# Antibody loops against a Micromonospora acyl carrier protein

An aspartate sits two positions past an arginine in a loop of the target, an acyl carrier protein from Micromonospora. This loop, an acidic helix and the C-terminal tail form the site for an antibody Fv. Every structure and binding outcome here is a computational prediction, not a measurement.

Target: MTTTAVLVEVLAGKLEMPSSEISESATFEELAADSLTLLEMSLALEKRLKVRIDEGTLQPEHRITEAAEILESLPRLA

Starting Fv: VH: EVQLVESGGGLVQPGRSLRLSCAASGFTFSKYWMHWVRQVPGKGLEWVSGISLQSGTIGYVKSVKGRFTISRDNAKNSLYLQMNSLRAEDTALYYCVKMPFYPGLGGDTNSWGQGTLVTVSS VL: DIQMTQSPSTLSASVGDRVTITCRASQSIESRLAWYQQKPGKAPKFLIYKASRLHRGTPSRFSGSGDGTEFSLTISSLQPDDFATYYCLEWYTVVGTFGQGTKVEIK

Numbering runs sequentially along each chain. Binder residues are marked VH or VL. Each trial modifies, and is compared with, the parent sequence, the best design so far.

## Trial 1

VH W33Y/L105G and VL E30F/Y92D replace side chains touching target P75, H62 and, for both VL positions, R76. The variant is predicted to bind far worse and is dropped. It has no reliable pose, perhaps because it gives up packing and a salt bridge together.

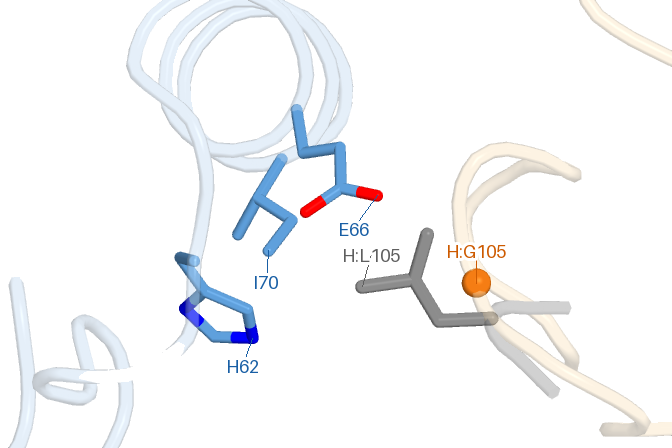
VH L105G laid onto the parent pose near target H62, E66 and I70, with old side chains gray, new ones orange and the target blue. Only one of the repeated predictions is pictured each time, with dashes for its possible hydrogen bonds; the text goes by what most predictions agree on, which may be fewer bonds.

## Trial 2

VH S52G/G56S moves a serine within CDR-H2. VH S52 hydrogen-bonds to target D54, while VH G56 grazes target R52 and D54. The pair is predicted to bind better and becomes the parent sequence. VH S56 takes over the bond to the carboxylate, possibly from a better angle, although VH Q54 loses its backbone bond.

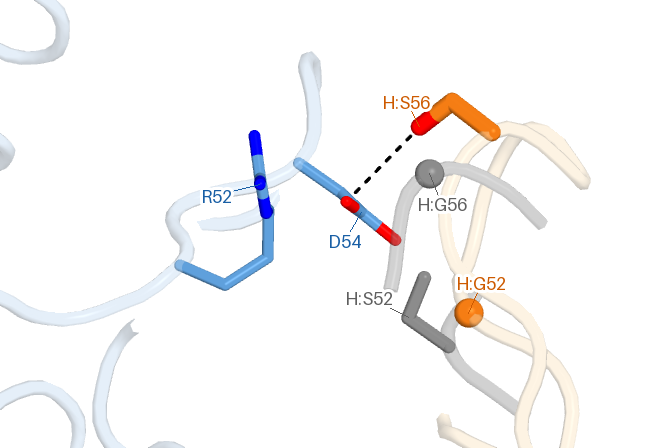
VH S52G/G56S beside target R52 and D54.

## Trial 3

VH L105V and VL R32Y/Y49F alter, respectively, packing on target E61, H62 and E66, a hydrogen bond to the target L74 backbone, and a faint contact with target E69. Predicted binding is far worse, so the parent stays. No dependable pose emerges. VL R32's backbone bond may be worth its closeness to positively charged target R76.

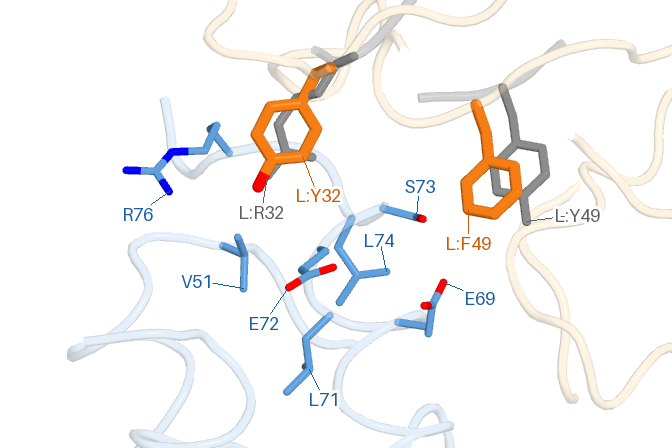
VL R32Y/Y49F near target E69, E72, L74 and R76.

## Trial 4

The swaps are VH T57Q/P100K and VL G96Y. Only VH T57 has steady contacts, packing on target R52 and hydrogen-bonding to D54. This design is predicted to bind better, and all three carry forward.

The longer VH Q57 keeps both contacts and also bonds to the target R52 backbone. VL Y96 brushes target P75, and VH K100 makes no steady contact. Elsewhere, VH Y102 and VL K50 gain target E69, while VH L105 and VL W91 lose packing. The added polar contacts may outweigh those losses.

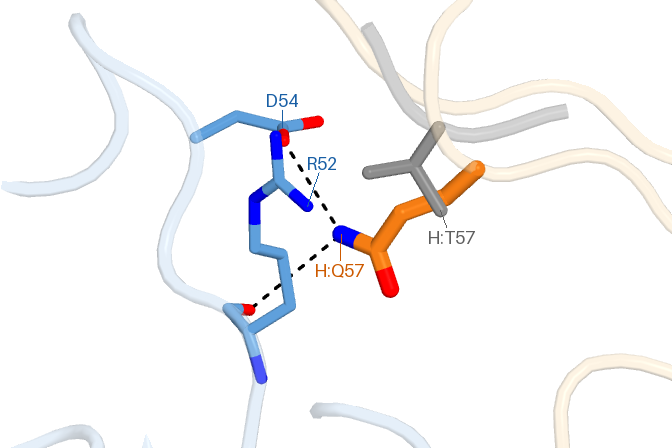
VH T57Q with target R52 and D54.

## Trial 5

VH L53A/L105R changes one leucine that packs and backbone-bonds to target D54, and another that skims target E61, H62 and E66. It is predicted to bind worse and is set aside. VH R105 gains a salt bridge to target E66 and a bond to the E61 backbone. However, VH A53 scarcely reaches target D54, and VH Q54 and Q57 lose hydrogen bonds, suggesting that the leucine braces CDR-H2.

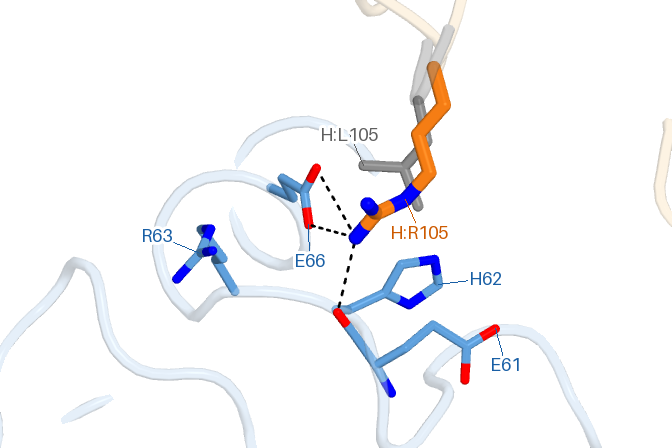
VH L105R near target E61, H62 and E66.

## Trial 6

VH S56I and VL E30Q replace a serine now bonded to target R52 and a glutamate paired with target R76. The model predicts far worse binding, and neither is kept. Isoleucine cannot hydrogen-bond through its side chain, and neutral glutamine only grazes target R76. VL K50 also loses target E69. Any of these losses could contribute.

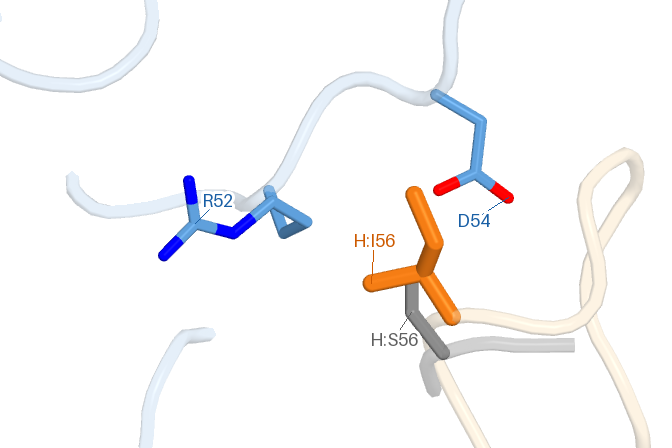
VH S56I beside target R52 and D54.

## Trial 7

VH S56N/F101L/L105I and VL Y96H change the bond to target R52 and light contacts with target S73, the E61 region and P75. The variant is predicted to bind far worse, leaving the parent in place. VH N56 bonds to target D54, and VH I105 packs on target E61 and H62. The cost may lie at target E69, which loses both VH Y102 and VL K50.

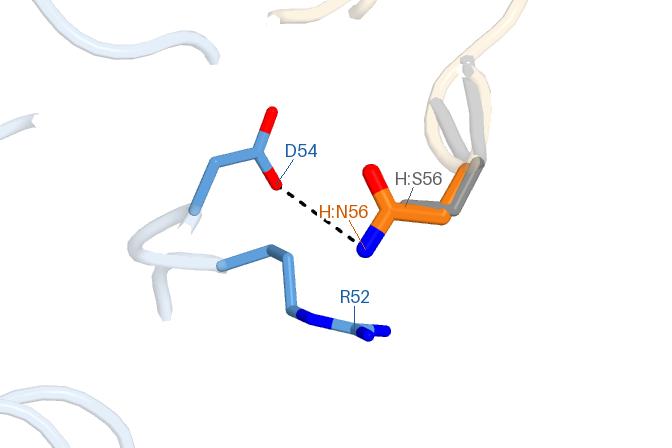
VH S56N with target R52 and D54.

## Trial 8

In VH F101M/P103Y with VL R32H/T93E, the old residues respectively graze target S73, pack on E69, bond to the L74 backbone, and brush P75 and R76. Predicted binding is worse, and the parent stands. VH Y103 makes a backbone bond to target E69, VL H32 bonds to target E72 and R76, and VL E93 packs on target A78. These gains leave the decline unexplained, though VL K50 again loses target E69.

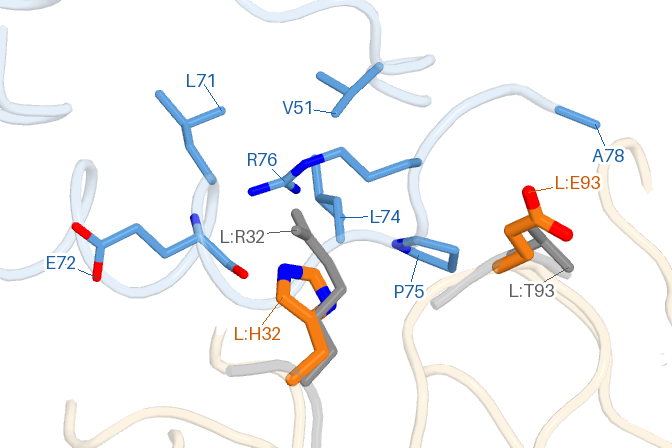
VL R32H/T93E near target E72, R76 and A78.

## Trial 9

VH G52R/S56D/P103M and VL Y96A alter positions contacting target D54, R52, E69 and P75, in that order. The set is predicted to bind far worse and is discarded. Its pose is uncertain. Arginine may crowd CDR-H2, and the new aspartate could repel target D54.

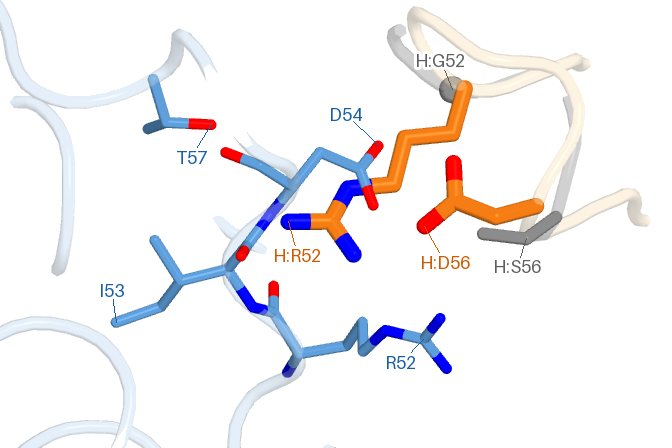
VH G52R/S56D laid onto the parent pose near target R52 and D54.

## Trial 10

VH W33Y/G52K/F101V and VL Y92P change packing on target P75, faint contacts with D54 and S73, and a backbone-to-backbone bond with R76. With far worse predicted binding, none is retained. No convincing pose forms. Proline lacks a backbone NH and restricts loop shape, so it may disturb the pairing with target R76.

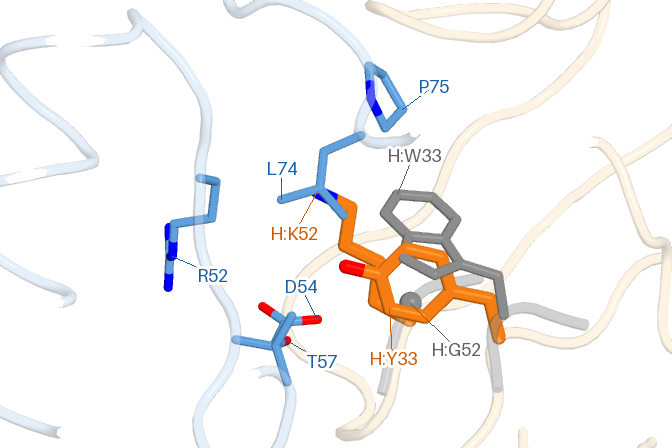
VH W33Y/G52K laid onto the parent pose near target D54 and P75.

## Trial 11

VH G52M/F101Y and VL K50R replace two residues grazing target D54 and S73, and a lysine bridging target E69 and E72. This combination is predicted to bind far worse and is dropped. VH Y101 packs on target I70. VL R50 bonds to target S73 but forms neither salt bridge, so keeping the charge does not preserve the pairing. CDR-H2 also loses two bonds, possibly through crowding by methionine.

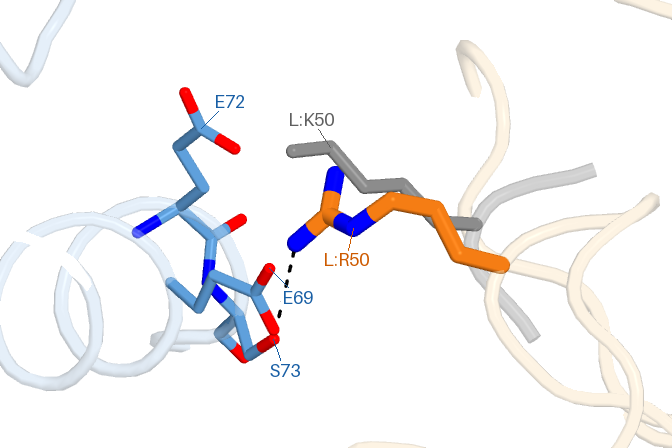
VL K50R with target E69, E72 and S73.

## Trial 12

VH S56T/Y102M and VL R53N/Y92G alter the bond to target R52, packing on E69, I70 and S73, a salt bridge to E69, and contact with R76. Binding is predicted to be far worse, so the parent continues. Without a trustworthy pose, losing two aromatic rings and a charge pair is only a plausible explanation.

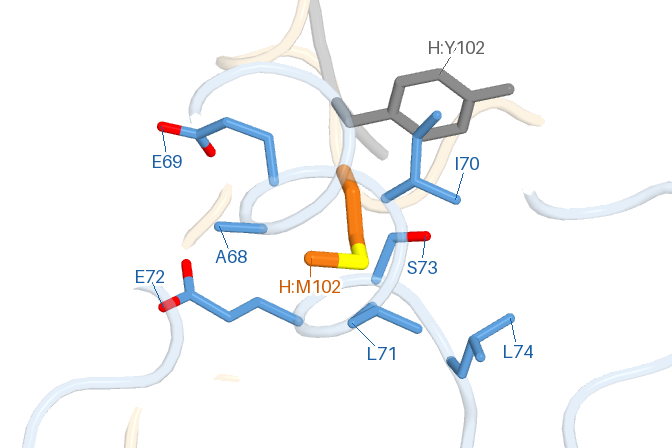
VH Y102M near target E69, I70 and S73.

## Trial 13

VH S56N/Y102H and VL E30Y/R32A change residues touching target R52, the E69–S73 helix and, for both VL positions, R76. The variant is predicted to bind far worse and is not kept. Its placement is unresolved, perhaps because the tail loses both a salt bridge and a backbone bond.

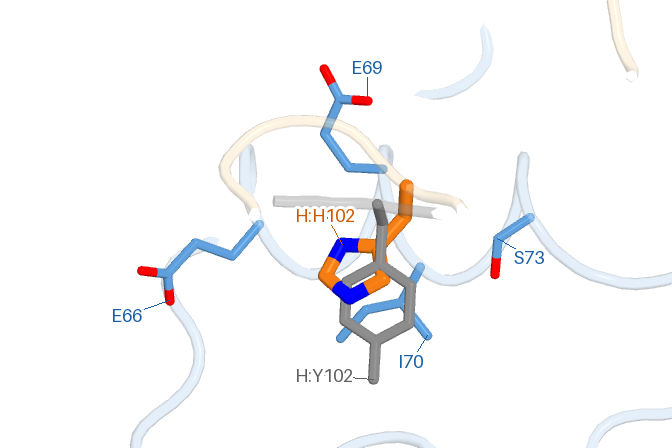
VH Y102H near target E69, I70 and S73.

## Trial 14

In VH K31L/G52S/Q54T/T109L, K31 grazes target Q59 and E61, G52 grazes target D54, and Q54 packs on target D54 and bonds to the E55 backbone. VH T109 has no steady contact. The design is predicted to bind better and becomes the parent sequence.

VH S52 and T54 both hydrogen-bond to target D54, with T54 using backbone and side chain. VH L31 and L109 make little or no contact. The added hydroxyls around the carboxylate probably help, despite VL K50 losing its bridge to target E69, but no swap is isolated.

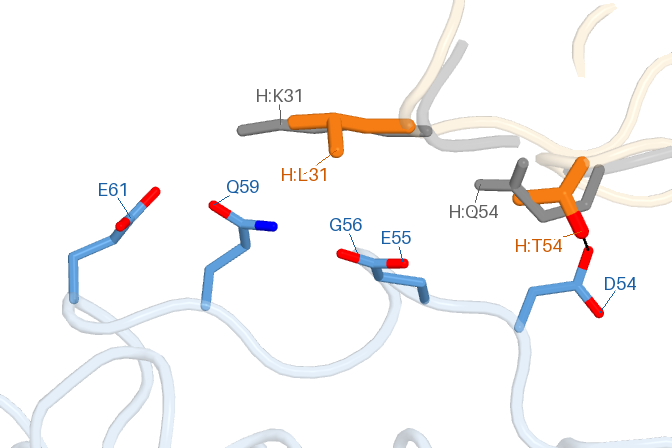
VH K31L/Q54T near target D54, E55 and Q59.

## Trial 15

VH T54S/Y102F/G104P alters the threonine on target D54, the tyrosine on target E69 and I70, and a glycine without steady contacts. It is predicted to bind worse, and the parent holds. VH S54 keeps its hydrogen bonds but loses packing, VH F102 shifts from target E69 to S73 while keeping I70, and VH P104 brushes target E66. Lost packing or a stiffer CDR-H3 could be responsible.

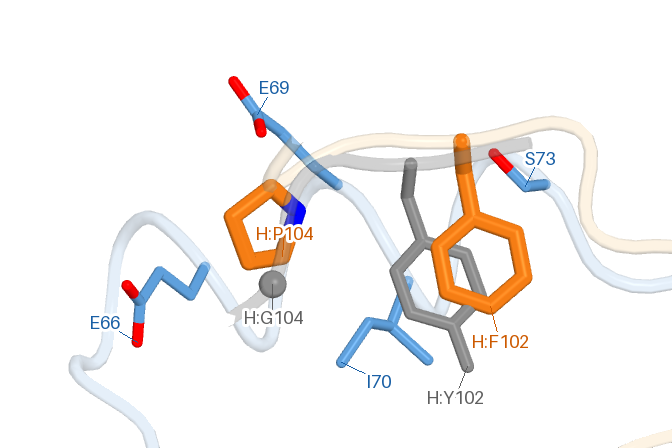
VH Y102F/G104P near target E66, E69, I70 and S73.

## What the target wants

The best design comes from trial 14. It carries VH K31L/Q54T/G56S/T57Q/P100K/T109L and VL G96Y, and is predicted to bind far better than the start, with a confidently modelled interface.

Best Fv: VH: EVQLVESGGGLVQPGRSLRLSCAASGFTFSLYWMHWVRQVPGKGLEWVSGISLTSSQIGYVKSVKGRFTISRDNAKNSLYLQMNSLRAEDTALYYCVKMKFYPGLGGDLNSWGQGTLVTVSS VL: DIQMTQSPSTLSASVGDRVTITCRASQSIESRLAWYQQKPGKAPKFLIYKASRLHRGTPSRFSGSGDGTEFSLTISSLQPDDFATYYCLEWYTVVYTFGQGTKVEIK

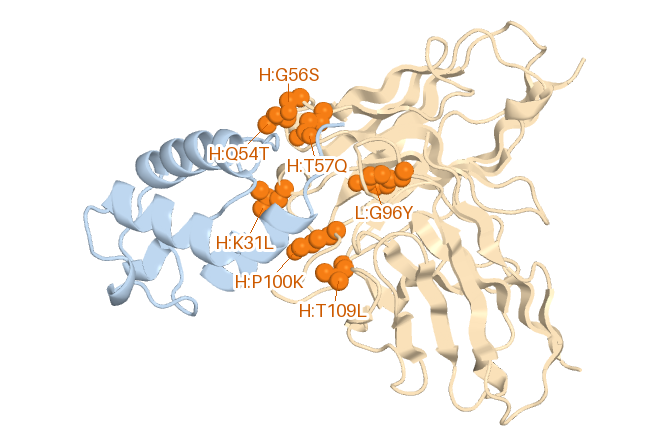
The final complex, with the target pale blue, the binder pale orange and side chains that differ from the start as orange spheres.

The predictions favor surrounding target D54 with neutral hydrogen-bond donors: VH S52, T54, S56 and Q57, with VH L53 packing alongside. On the helix, they favor VH Y102 and P103 for packing, and positive VL R53 and K50 opposite target E69 and E72. At the tail, they favor aromatic VH W33 on target P75, acidic VL E30 and aromatic VL Y92 at target R76, and VL R32 bonding to the backbone.

They disfavor long side chains at VH 52, replacing serine at VH 56, and trading established salt bridges or aromatic packing for new contacts elsewhere. Because every trial combines swaps, these single-position preferences remain inferences.